# Mutating a minibinder against a Phenylobacterium DUF3572 protein

The surface this binder covered had two parts: a helix face carrying both charged and hydrophobic side chains, and a neighboring stretch of strand and loop with an exposed aspartate and histidine. The target was a DUF3572 domain-containing protein from Phenylobacterium, possibly just one domain of it, and the binder was a helical minibinder of 94 residues.

Target sequence: MAEHTPEQLRWLVTARARPGDPGAATVSVLARNAMVPELAFDMMVDWHPGAEAADVEGRALVILSLLFKELAAECERAAGQRFERG

Starting binder: MSEEEKREYRKRRVSEATELIQEALRSGNSDPDYLDLLFLYAEAKHAPLPEKKEEVAEILREIKSKPRLSREEIRRLKKKLRQLLIEAHEAQNQ

Backbone model:
């Protein structure tokens, strides 16, 4: 039986950049919690030759975080519509 | 560049990129390539290339010249920004 601390039950997000087409990177983002299936996304972002992988990964995570905030707002609106319709 | 200067650069670029991306999302544009373009602009604007400030300002005017940019326009503007960021990197390492 797996025993989980409060820290293990928090969401963990990892990101790994790999080179793609010239001037581009694919950033594979995994979001996981010990109790649920992982969520996986691939994002394409620019990778200029002077950028470190950590900066590319950080950019992808910032963009994703803002997209997730927009998605959360849409989910709230959709849920509200369901509740008002009965 | 000192650690303090690097930290301030990262804060300024992320703050500006966040504002630009939030504005785009509010206007209904969630194209990831466009959002990445806005982030690259923020990186270039705050990069240590004072002689290029007018060029960066012109790029912003091109970004905002239309409600929606074509994929080719986005790619062309990203290429310009990429070149500026390469120059900034080379200047820091020379």
């Amino acid at each position: 039986m797996a025993e989980h601390t409060p820290e293990q039950l928090r969401w963990l997000v990892t990101a790994r950049a790999r080179p793609g087409d010239p001037g581009a990177a694919t950033v594979s983002v995994l979001a996981r919690n010990a109790m649920v299936p992982e969520l996986a996304f691939d994002m394409m972002v620019d990778w200029h030759p002077g950028a470190e992988a950590a900066d590319v990964e950080g950019r992808a995570l910032v963009i994703l975080s803002l997209l997730f905030k927009e998605l959360a707002a849409e989910c709230e609106r959709a849920a509200g519509q369901r509740f008002e319709r009965g | 560049m000192s650690e303090e200067e690097k930290r301030e650069y990262r804060k300024r670029r992320v703050s500006e990129a966040t504002e630009l991306i939030q504005e785009a999302l509010r206007s209904g544009n969630s194209d990831p390539d466009y959002l990445d373009l806005l982030f690259l602009y923020a990186e270039a604007k705050h990069a240590p290339l004072p002689e290029k400030k007018e060029e960066v300002a012109e790029i912003l005017r091109e970004i905002k010249s239309k409600p929606r940019l074509s994929r080719e326009e986005i790619r062309r503007l990203k290429k310009k920004l990429r070149q500026l960021l390469i120059e900034a990197h080379e200047a820091q390492n020379q």

Nobody measured binding here, so every structure and outcome below came from a computational prediction.

In the starting model, binder helix 1 lay against target L66. Helix 2 ran past target R59, V62, I63 and L67 and reached D46, while helix 4 covered the loop from D46 to G50. Each mutant was made from the incumbent, meaning the best design up to that point, and compared with it.

## L25I

Introducing L25I into the binder left its predicted affinity for the target about the same. Binder L25, in helix 1, had packed against target L66. Isoleucine kept that contact and also touched E70. The two side chains are alike in size and hydrophobicity, which probably explains the even trade. The starting design remained the incumbent.

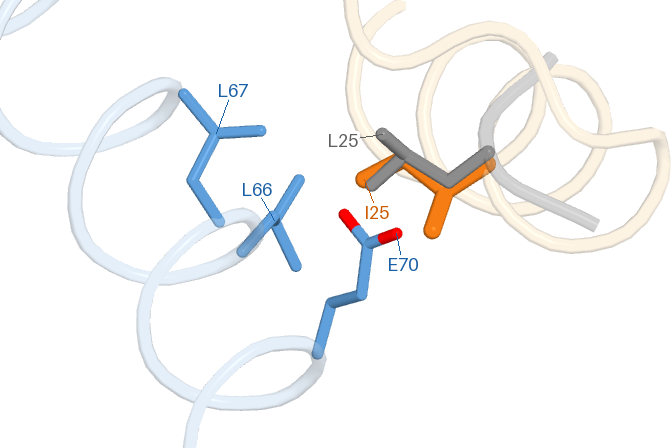
L25I beside target L66, L67 and E70, with the old side chain in gray, the new one in orange and target residues in blue. Each close-up shows one of several predicted models, with close polar atoms joined by dashes; a bond that most other predictions lack is treated as absent in the text.

## F39I

The predicted verdict on F39I was much weaker binding. Binder F39, in helix 2, had rested on target R59 and V62, and the mutant could not be placed on the target with confidence. Isoleucine is hydrophobic too, but it is shorter and has no flat face to lay against an arginine, so hydrophobicity alone seemed insufficient here.

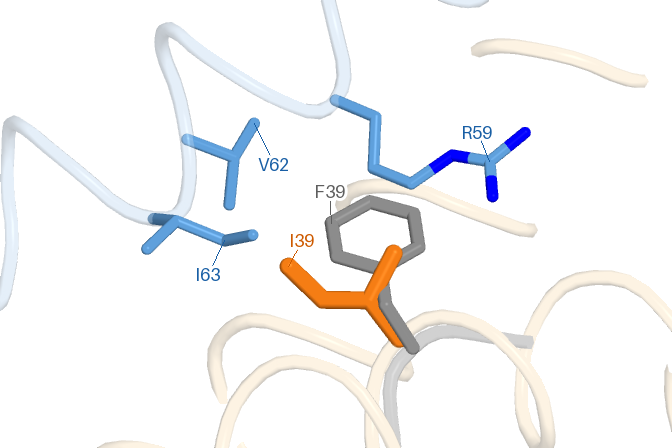
F39I with target R59, V62 and I63.

## H89T

With H89T, computed affinity held roughly steady. Binder H89, in helix 4, had sat against target G50, and threonine did the same. Glycine offers only backbone to pack on, so a smaller neutral side chain could apparently do the job. With nothing gained, the mutation was not kept.

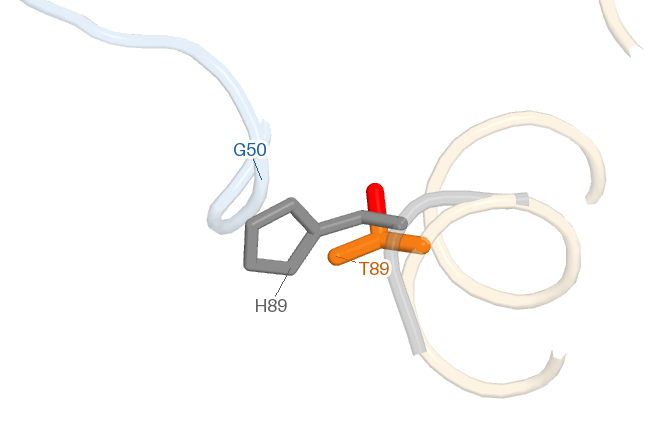
H89T next to target G50.

## F39N

Putting F39N into the binder sharply decreased its predicted affinity. No reliable complex emerged. Asparagine is small and polar, a poor substitute for the ring that had covered target V62 and the long side chain of R59. Taken with F39I, this suggested that the position needed a large, flat group.

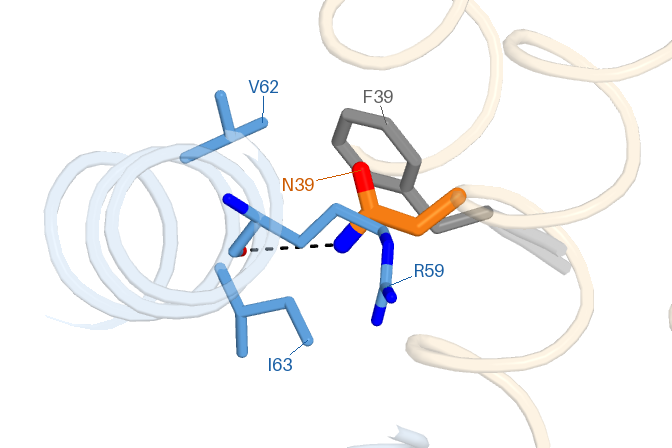
F39N with target R59, V62 and I63.

## D36Q

For D36Q, the modelled result was weaker binding. Binder D36, in helix 2, had packed on target V45, hydrogen-bonded to the backbone of D46 and formed a salt bridge with R59. It also sat near the negative charge of D46, which glutamine would have relieved. Yet the mutant's position on the target was uncertain, and I would infer that the salt bridge and short reach were worth more than that repulsion cost.

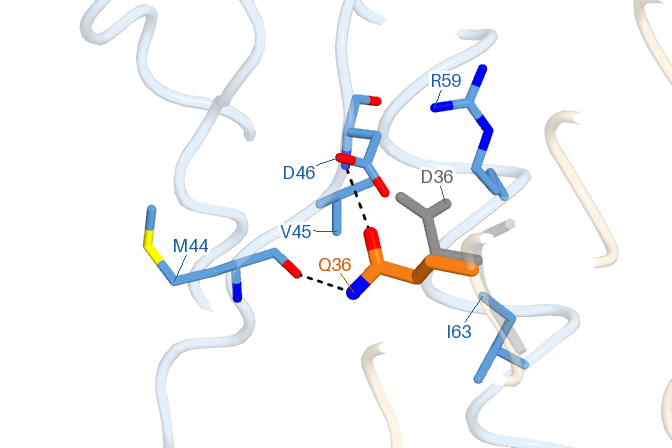
D36Q among target V45, D46, R59 and I63.

## L40F

L40F lowered the computed affinity. Binder L40, in helix 2, had packed against target D46, and the model found no convincing arrangement for the phenylalanine version. A rigid, bulky ring may have been hard to fit there, and it offered the nearby carboxylate no good polar partner.

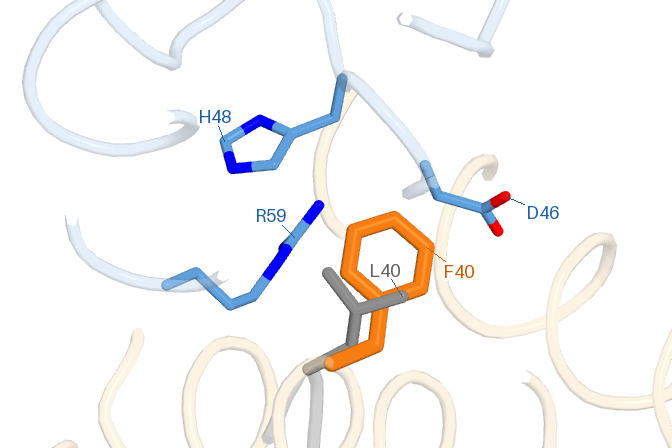
L40F near target D46, H48 and R59.

## R82K

Introducing R82K decreased the binder's predicted affinity. Binder R82, in helix 4, had formed a salt bridge with target D46 while packing on G23 and H48. Lysine kept the charge, but the docking became unreliable. Arginine's broad guanidinium group can pair with a carboxylate and pack against neighbors at once, which lysine's small amine probably could not match.

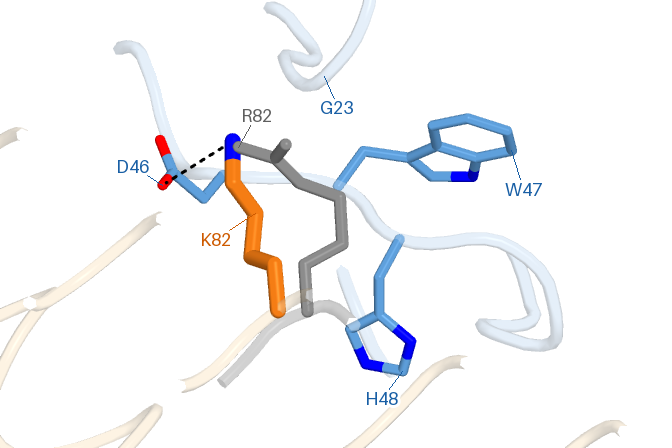
R82K with target G23, D46, W47 and H48.

## E43R

The predicted verdict on E43R was that binding worsened. Binder E43, in helix 2, had made a salt bridge with target R59, and the mutant had no well-defined binding mode. Reversing the charge would have put two arginines face to face, the likely reason for the loss.

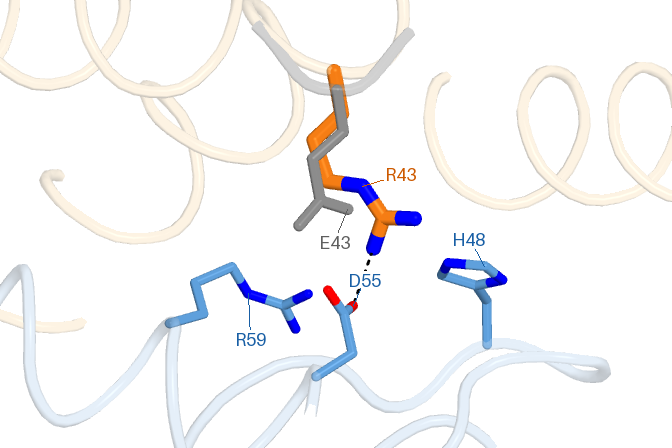
E43R near target H48, D55 and R59.

## D36Y

With D36Y, computed affinity fell steeply. The model gave no trustworthy pose to inspect. Like glutamine, tyrosine removed the charge that had paired with target R59, and it also brought a large ring into the space by V45 and D46. Crowding on top of the lost salt bridge would explain why it fared worse than D36Q.

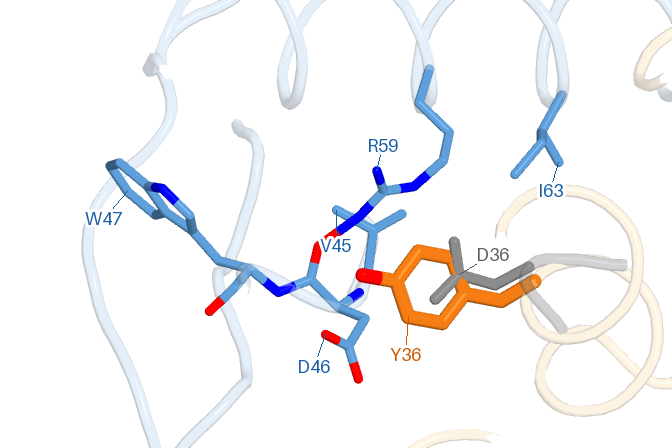
D36Y laid onto the earlier design's pose, with target V45, D46, W47, R59 and I63.

## L35P

Introducing L35P greatly reduced predicted affinity. Binder L35, in helix 2, had packed against target I63 and L67, and the mutant did not settle into a credible complex. Proline lacks leucine's reach and can distort a helix, so either lost packing or a disturbed backbone could have been responsible.

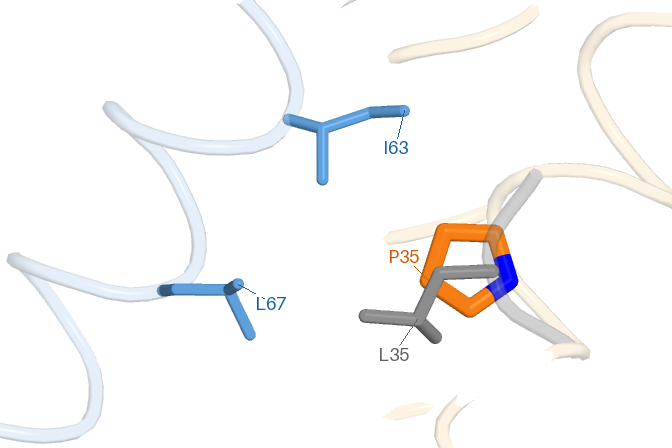
L35P facing target I63 and L67.

## L35Q

For L35Q, the modelled verdict was much weaker binding. Its placement was also uncertain. Glutamine is comfortable in helices, which made this the more informative mutant: it suggested that target I63 and L67 needed a hydrophobic partner, quite apart from any backbone problem with proline.

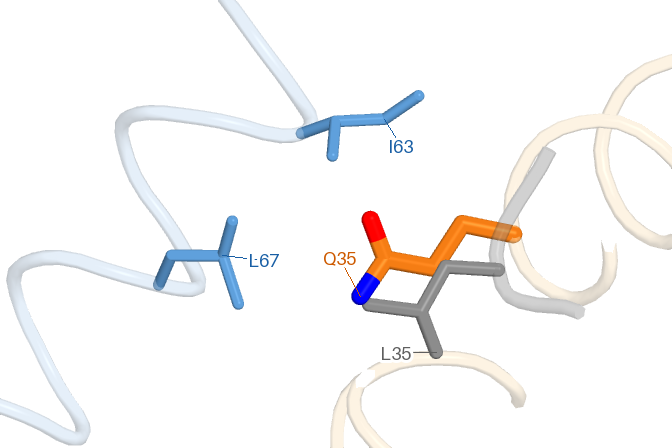
L35Q facing target I63 and L67.

## F39Y

F39Y raised the computed affinity by a large margin. Tyrosine packed on target R59 and V62, just as phenylalanine had. Elsewhere, binder D36 picked up target I63, and binder I86 replaced L85 against target H48.

Keeping the aromatic ring fitted the lesson from F39I and F39N. The size of the gain was harder to explain, since no hydrogen bond appeared for the added hydroxyl, though a small shift in how the binder sat may have helped. The F39Y mutant became the incumbent.

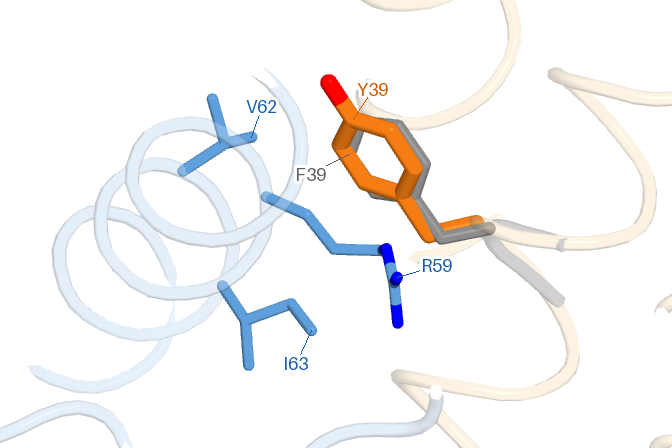
F39Y with target R59, V62 and I63.

## H89E

Adding H89E to the F39Y incumbent decreased predicted affinity. In this background, binder H89 had touched both target H48 and G50, whereas glutamate kept only G50. Binder D36 lost its packing on target I63 but gained a backbone hydrogen bond with R59, and binder L85 took over from I86 at H48.

Threonine had been tolerated with only the G50 contact, although in the starting background. The trouble may therefore have been the new negative charge near a target surface with several acidic residues, or the partial undoing of the packing that came with F39Y.

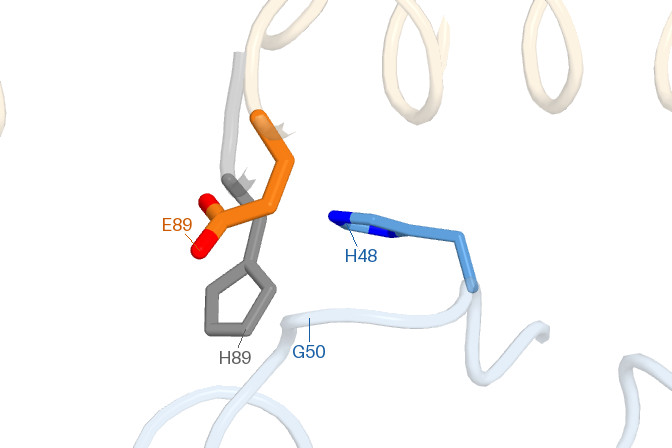
H89E beside target H48 and G50.

## L25Y

The predicted verdict on L25Y was a large drop in binding. Binder L25 still packed against target L66 in the incumbent, but the mutant could not be docked with any certainty. Since isoleucine had been acceptable, the spot seemed suited to a medium aliphatic side chain, with tyrosine probably too bulky or too polar.

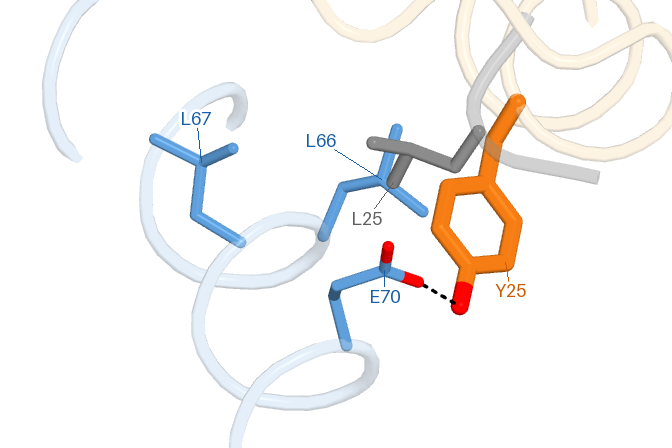
L25Y beside target L66, L67 and E70.

## L40R

With L40R, computed affinity improved. In the incumbent, binder L40 had packed on target D46 and R59. Arginine kept both contacts, added packing on W47, formed a salt bridge with D46 and hydrogen-bonded to H48.

Unlike the phenylalanine tried earlier, it was flexible and offered polar partners to this loop. It did bring a positive charge close to target R59, but the gains apparently outweighed that, perhaps because binder D36 and E43 already paired with R59. F39Y+L40R became the incumbent.

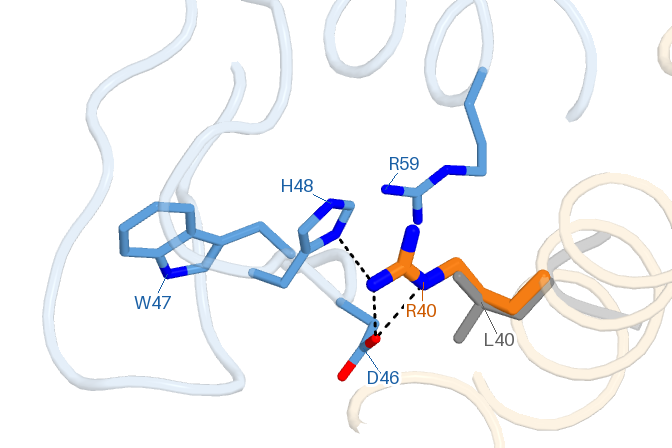
L40R among target D46, W47, H48 and R59.

## R82K with F39Y+L40R

Introducing R82K into this incumbent sharply decreased its predicted affinity. Binder R82 had been packing on target G23, W47 and H48 while bridging to D46, and lysine again left the pose in doubt. Having R40 also paired with D46 did not compensate, which supported the idea that arginine's shape mattered here along with its charge.

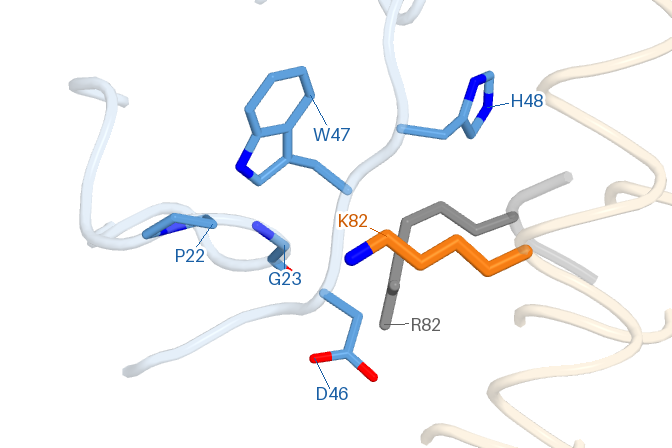
R82K with target G23, D46, W47 and H48.

## The resulting design

The best design overall was F39Y+L40R, predicted to bind far better than the start and modelled with a confident interface.

Final binder: MSEEEKREYRKRRVSEATELIQEALRSGNSDPDYLDLLYRYAEAKHAPLPEKKEEVAEILREIKSKPRLSREEIRRLKKKLRQLLIEAHEAQNQ

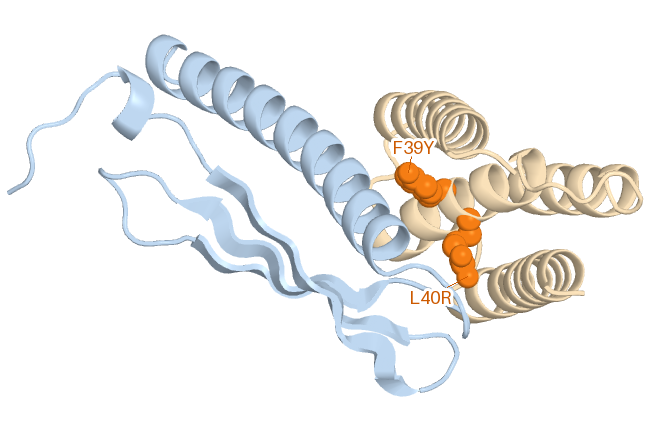
The whole final complex, with the target in pale blue, the binder in pale orange and the F39Y and L40R side chains as orange spheres.

## What the predictions favored for this target

Against the target helix, the predictions favored an aromatic ring at binder position 39, preferably tyrosine, lying on R59 and V62. They also favored leucine at 35 against I63 and L67, and leucine or isoleucine at 25 against L66. Binder T18, I21 and Q22 packed on L66 as well, and R10 and R13 paired with target D55, with R10 also reaching E52, but none of these was mutated.

Around the charged center, they favored acidic binder residues D36 and E43 for target R59, and arginines at 40 and 82 for target D46 and its loop. Position 89 accepted histidine or threonine in the starting design.

The changes to avoid, by these predictions, were losing the ring at 39, proline or a polar side chain at 35, bulky rings at 25, 36 or 40, removing or reversing the negative charges facing R59, glutamate at 89, and lysine in place of R82.